Student: The target is PhnG, a phosphonate C-P lyase system protein from Flexistipes: MNRRDLNFVFQNSDKNQLNRLYEKISSEQKVIVIQEPTSQTIMLPMKDPVSGGTFYAGEVLVTTSTVEVSGSKGWAMVMDDNPELSLILSTIDGCFASGLYTDLIESLYISTLTKISDTREKINQMVNATKVNFDLM

The starting design is a 90-residue minibinder: GDEDALKEFLDFLEDLADEIFEALIENGKFDEESLKKFLRKLSKKYKKIARRSGGDSKRFEFLYNFAYYALEQNPQAFLYAYYLFKYFQQ

The predicted pose of the binder on its target:
Amino acid sequence: MNRRDLNFVFQNSDKNQLNRLYEKISSEQKVIVIQEPTSQTIMLPMKDPVSGGTFYAGEVLVTTSTVEVSGSKGWAMVMDDNPELSLILSTIDGCFASGLYTDLIESLYISTLTKISDTREKINQMVNATKVNFDLM
Amino acid sequence: GDEDALKEFLDFLEDLADEIFEALIENGKFDEESLKKFLRKLSKKYKKIARRSGGDSKRFEFLYNFAYYALEQNPQAFLYAYYLFKYFQQ
């Protein structure tokens, strides 16, 4: 498990499991907010791989935050304007960097990877039957 | 083949993403010199792999352009682009 990947994987996690983990952390640890959750727009260029000459610029809204837990910084970048999820994920990231709750974090990571894999399989079946637009990432 | 070149480039992007992530956490941002260094590493690696594979894979070129333009914008955009591609790669 790579720490860097926690941000992306956990955005797909079960919300109740994330909230329970965050409540446990908040009750047991001091979470210092270094940077409050803040929204920003990222512009992503796209290039048509078939034509080679056309590209499509996508806009992605993200929410970033930075915390400190037990002497380690935690950082998150989450999709859309979502300050609560940003704070939860930066807190979990800070805990992982401090060596705290690593078994719980790793267990949630693995269960969420299975969920992502299942979601991809369903999307691929839909794309084979109908066209699907993926501009929400 | 093209699959071997793609895999090698994805492995490089993972290593680069680790460096960028650690720098972002430690410093909060890159200075211009560090950003240029990462852009040069990315471009150099792409050119090396593309030369060996004949330079014709449109999928490989697309991934490079997507990563390069994201990183040129800022390090956060690169990490987002990397995550997007990693988890939607078939």

How does it sit?

Tutor: Binder helix 1 surrounds target R4 with E14, D18 and F21, and also reaches target W75. Helix 3 lies along target M43 to K47, while helix 4 covers target F8, V60, W75 and M77. All structures and outcomes here come from a prediction model, not measurement, and real binding may differ.

Student: What does binder mutation Q76P do?

Tutor: It is inferior to the start by the score. Q76, in helix 4, hydrogen-bonds to target Q40 and rests against target W75, whereas the mutant has no reliable placement. Proline lacks the amide groups for hydrogen-bond donation and may also distort the helix.

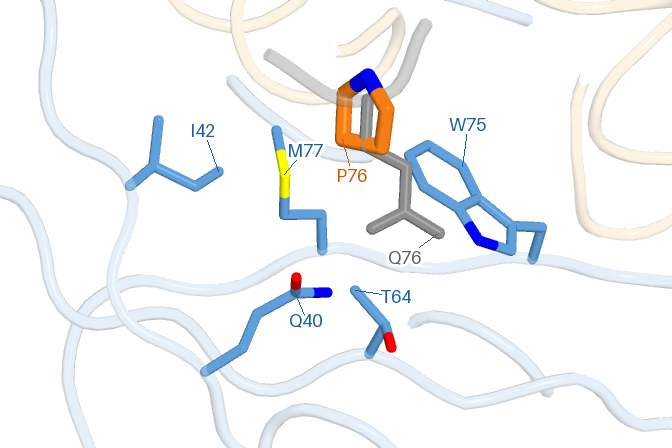
Q76P near target Q40 and W75, with the old side chain gray, the new one orange and target residues blue. Only one of the repeated predictions is pictured each time, with dashes for its possible hydrogen bonds; the discussion ignores those that don't recur across predictions.

Student: And L79F, in the same helix?

Tutor: Predicted binding is about unchanged, so the start remains the running best. Either side chain lies against target W75. The binder shifts, gaining a hydrogen bond to target R4 but losing those to target N2 and Q40, perhaps an even trade.

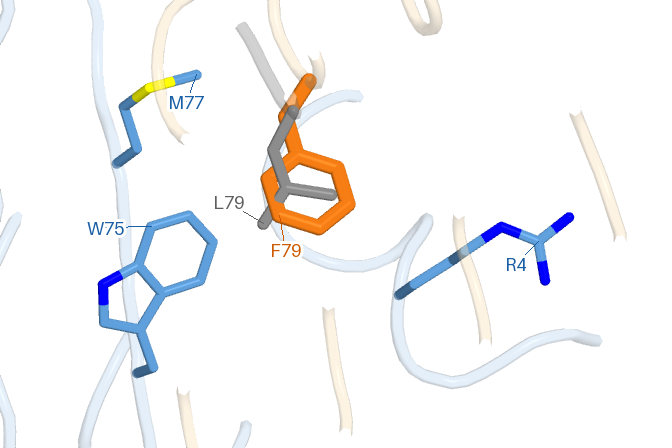
L79F beside target R4, W75 and M77.

Student: What about E14D, E32D and Y83H together?

Tutor: This mutant is superior by the score and becomes the running best. D14 keeps the salt bridge to target R4 and adds a backbone hydrogen bond. H83 stays on target F8 but gives up the tyrosine's contacts with R4, and position 32, in helix 2, has no lasting target contact either way. As the binder resettles, its Y80 reaches target I42 and V62, and its F66 meets target F134. No single mutation can be credited.

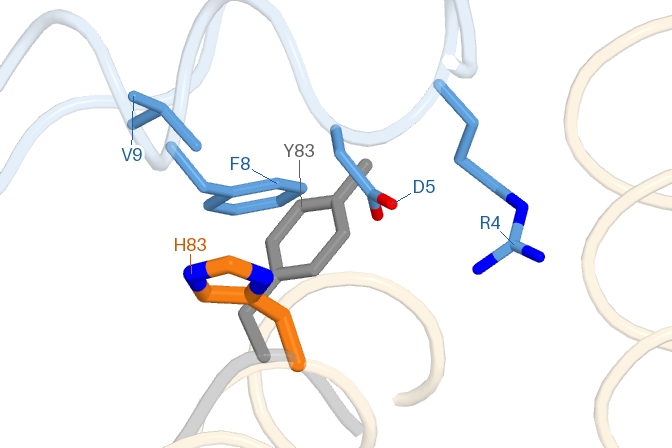
Y83H with target R4, D5 and F8.

Student: Suppose we add L63Y, Y69L and F88A.

Tutor: The combination is computed to be roughly neutral and is not kept. In helix 3, L69 retains target P45 and exchanges target F55 for T54 and Y56, while position 63 still has no stable contact. A88, in helix 4, loses the phenylalanine's hold on target F134. Gains and losses may cancel.

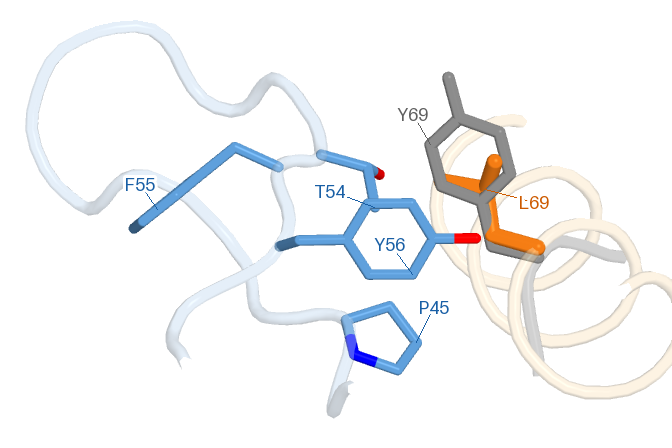
Y69L among target P45, T54, F55 and Y56.

Student: How does F66I fare?

Tutor: It is predicted to diminish binding. The ring of F66 extends from helix 3 to target P45 and F134, and with isoleucine the binder's position becomes uncertain. A shorter, branched side chain probably cannot span that nonpolar patch.

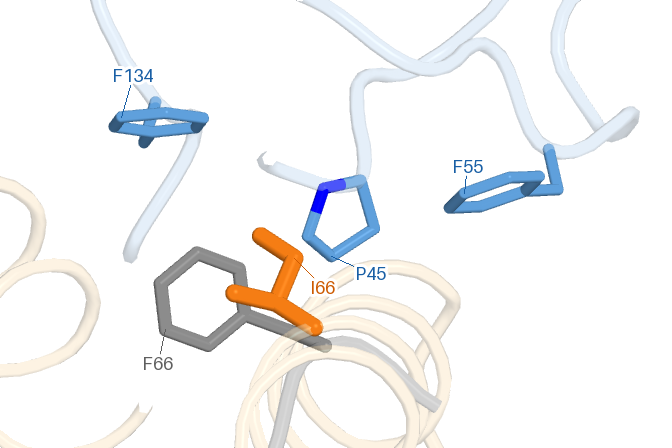
F66I near target P45 and F134.

Student: And F62D, a turn away?

Tutor: That mutation is predicted to boost binding and joins the running best. F62 leans on target K47, while D62 only grazes target G52, T54 and L136. An acid may suit the neighborhood of a lysine, but this model shows no salt bridge, so the contacts leave the gain unexplained.

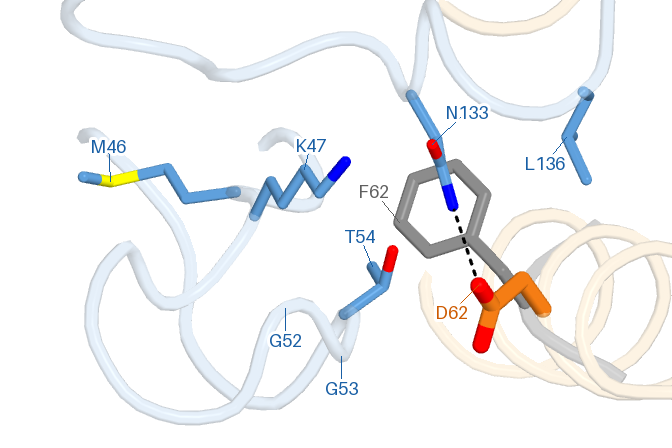
F62D with target K47, G52, T54 and L136.

Student: What happens with L84Y in helix 4?

Tutor: It is computed to be unfavorable. L84 brushes target L44, and tyrosine finds no consistent partner. Binder K86 gains a salt bridge to target D5 but nears the like-charged target R4, and binder Y87 leaves target R120. The bulkier ring may nudge the helix.

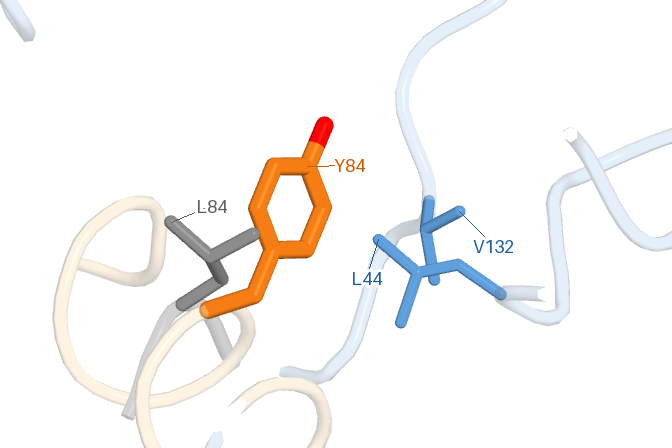
L84Y near target L44 and V132.

Student: What of F21I in helix 1?

Tutor: By the score it is far inferior. F21 nestles against target R3, R4 and W75, and the mutant cannot be placed with confidence. A flat aromatic ring suits arginine and tryptophan neighbors, and isoleucine likely cannot replace it.

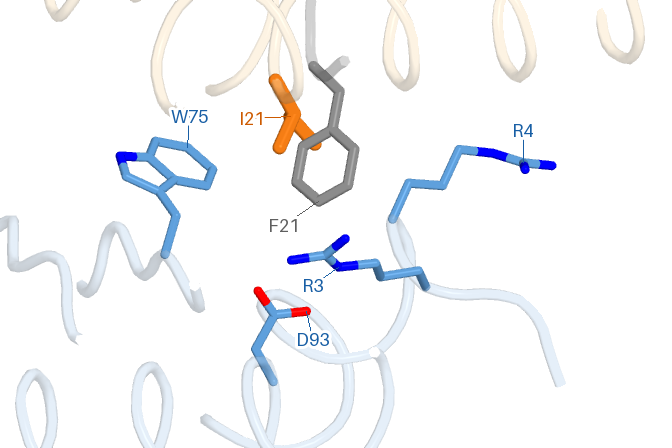
F21I among target R3, R4 and W75.

Student: How about L79N, Y82F and L84V, all in helix 4?

Tutor: Together they are predicted to diminish binding sharply. L79 covers target W75, while Y82 and L84 just skim target R4 and L44, respectively. The mutant has no dependable pose. Putting polar asparagine against tryptophan is a plausible cause, but the three effects cannot be separated.

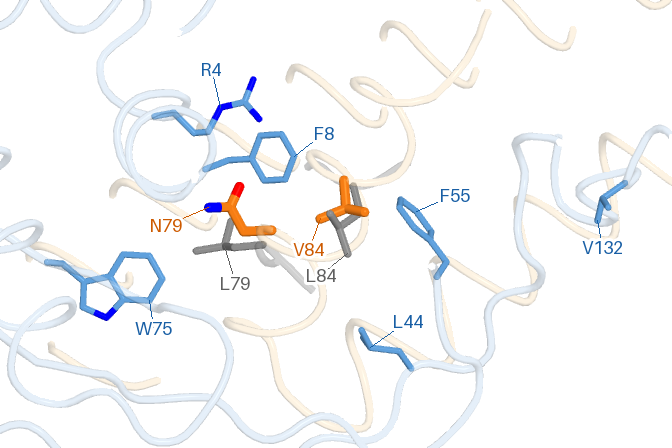
L79N and L84V with target F8, L44 and W75.

Student: And G28S, H83K and Q90N?

Tutor: This set is computed to be strongly unfavorable. Loop residue G28 has no regular target contact, H83 sits on target F8, and terminal Q90 makes a backbone hydrogen bond to target R120. After the mutations, the arrangement is unresolved. Lysine may fit poorly against F8, though either other change could contribute.

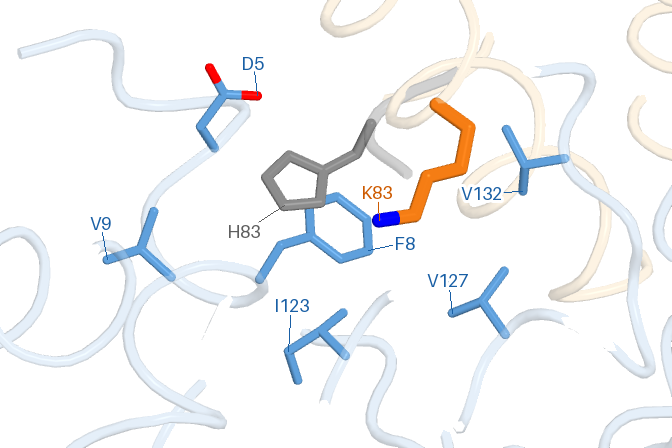
H83K near target D5 and F8, with the mutant laid onto the earlier design's pose.

Student: What does D18P do?

Tutor: Predicted binding falls steeply. D18 forms a salt bridge with target R4, and the mutant finds no convincing placement. Proline removes that charge and probably kinks helix 1.

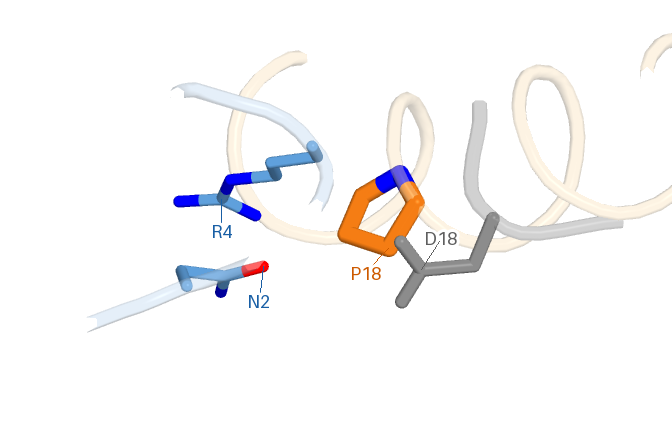
D18P beside target N2 and R4.

Student: And D14E, restoring the starting residue?

Tutor: It is far inferior by the score. D14 pairs with target R4, but with glutamate no trustworthy pose emerges. E14 makes that salt bridge in the starting design, so the preference for the shorter acid may depend on the mutations acquired since.

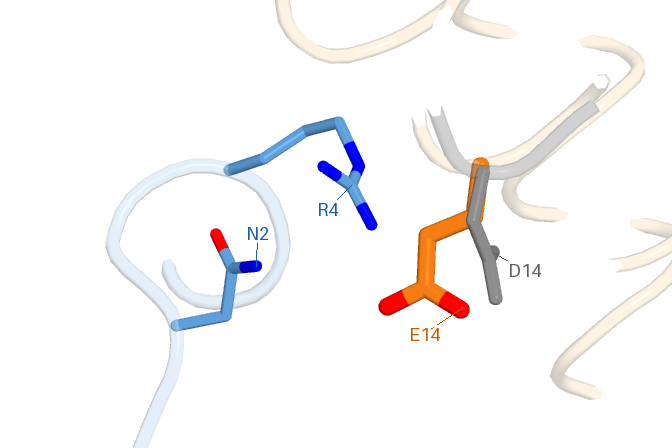
D14E beside target N2 and R4.

Student: What about L63I in helix 3?

Tutor: It is computed to be highly unfavorable. L63 has only a glancing contact with target L136, which isoleucine loses. Binder Q73 leaves target I42, and binder Y87 replaces Y80 against target F8. These changes hardly explain so large a drop. Isoleucine's branching near the backbone may disturb the binder's own packing.

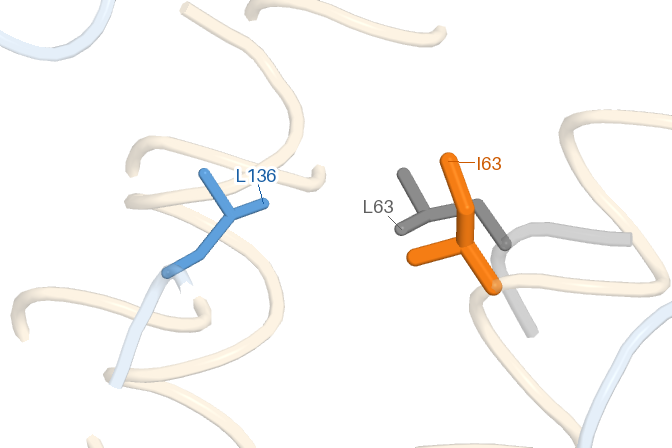
L63I near target L136.

Student: How does Y87E come out?

Tutor: Superior by the score, so it enters the running best. Y87, late in helix 4, lies against target I116 and R120, while E87 only just reaches R120. Binder I25 also picks up target K73. A negative charge near arginine could help, although no salt bridge appears at this stage.

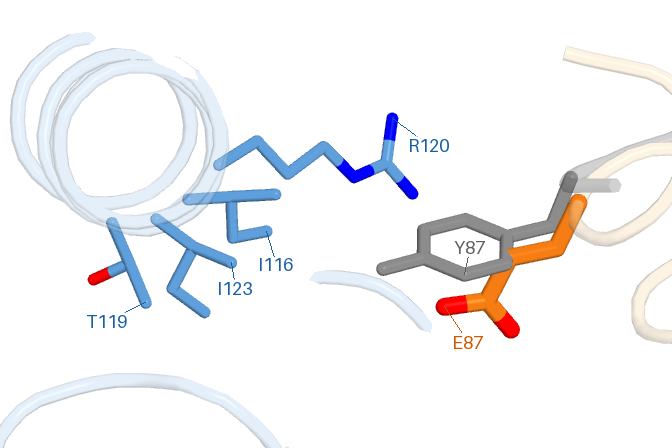
Y87E with target I116 and R120.

Student: And A81I?

Tutor: It is predicted to boost binding and is carried forward. A81, in helix 4, scarcely reaches target L44, whereas isoleucine contacts target I42, L44 and P45. The larger side chain probably fills a hydrophobic gap. Binder Y69 also gains target T54 and F55.

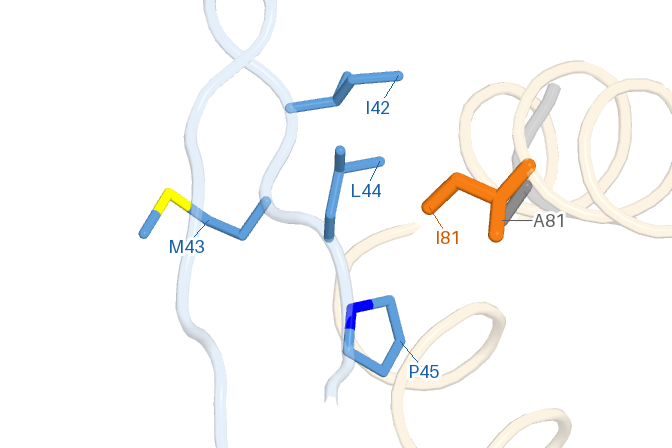
A81I against target I42, L44 and P45.

Student: What about Y69E?

Tutor: The score is about level, and Y69 stays. Tyrosine touches target P45, T54, F55 and Y56, hydrogen-bonding to T54 and Y56, while glutamate keeps only P45. The contacts do not explain why losing so much costs so little.

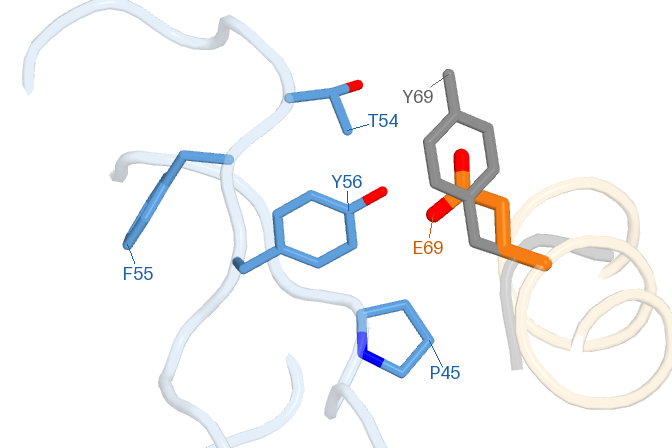
Y69E among target P45, T54, F55 and Y56.

Student: Which design is best overall?

Tutor: The one carrying E14D, E32D, F62D, A81I, Y83H and Y87E: GDEDALKEFLDFLDDLADEIFEALIENGKFDDESLKKFLRKLSKKYKKIARRSGGDSKRFEDLYNFAYYALEQNPQAFLYIYHLFKEFQQ

It is far superior to the start by the score, with a confidently predicted interface. In this model, binder D62 and E87 do form salt bridges, with target K47 and R120 respectively.

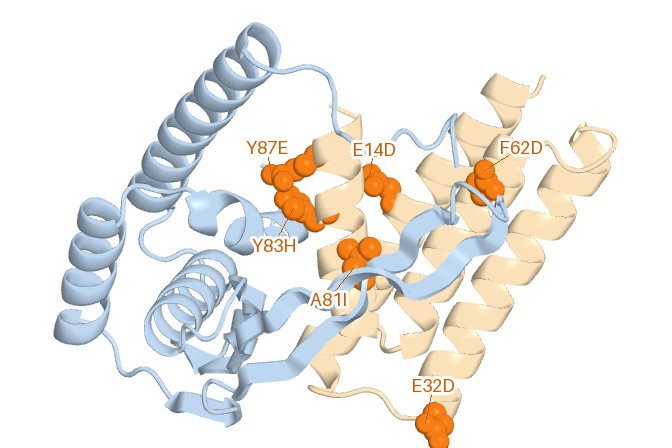
The final complex, with the target pale blue, the binder pale orange and side chains that differ from the start as orange spheres.

Student: So what does this target want?

Tutor: The predictions favor acids facing its basic residues: binder D14 and D18 at target R4, D62 near K47, and E87 near R120. They favor aromatic rings at binder 21, against target R3, R4 and W75, and at binder 66, against target P45 and F134. Binder I81 suits the hydrophobic strand around target L44, and leucine or phenylalanine at binder 79 suits target W75. Binder Y80 and H83 cover target F8, though neither is varied alone, and binder 69 is tolerant.

They disfavor proline at binder 18 or 76, isoleucine at 21, 63 or 66, tyrosine at 84, and, in the later background, glutamate at 14.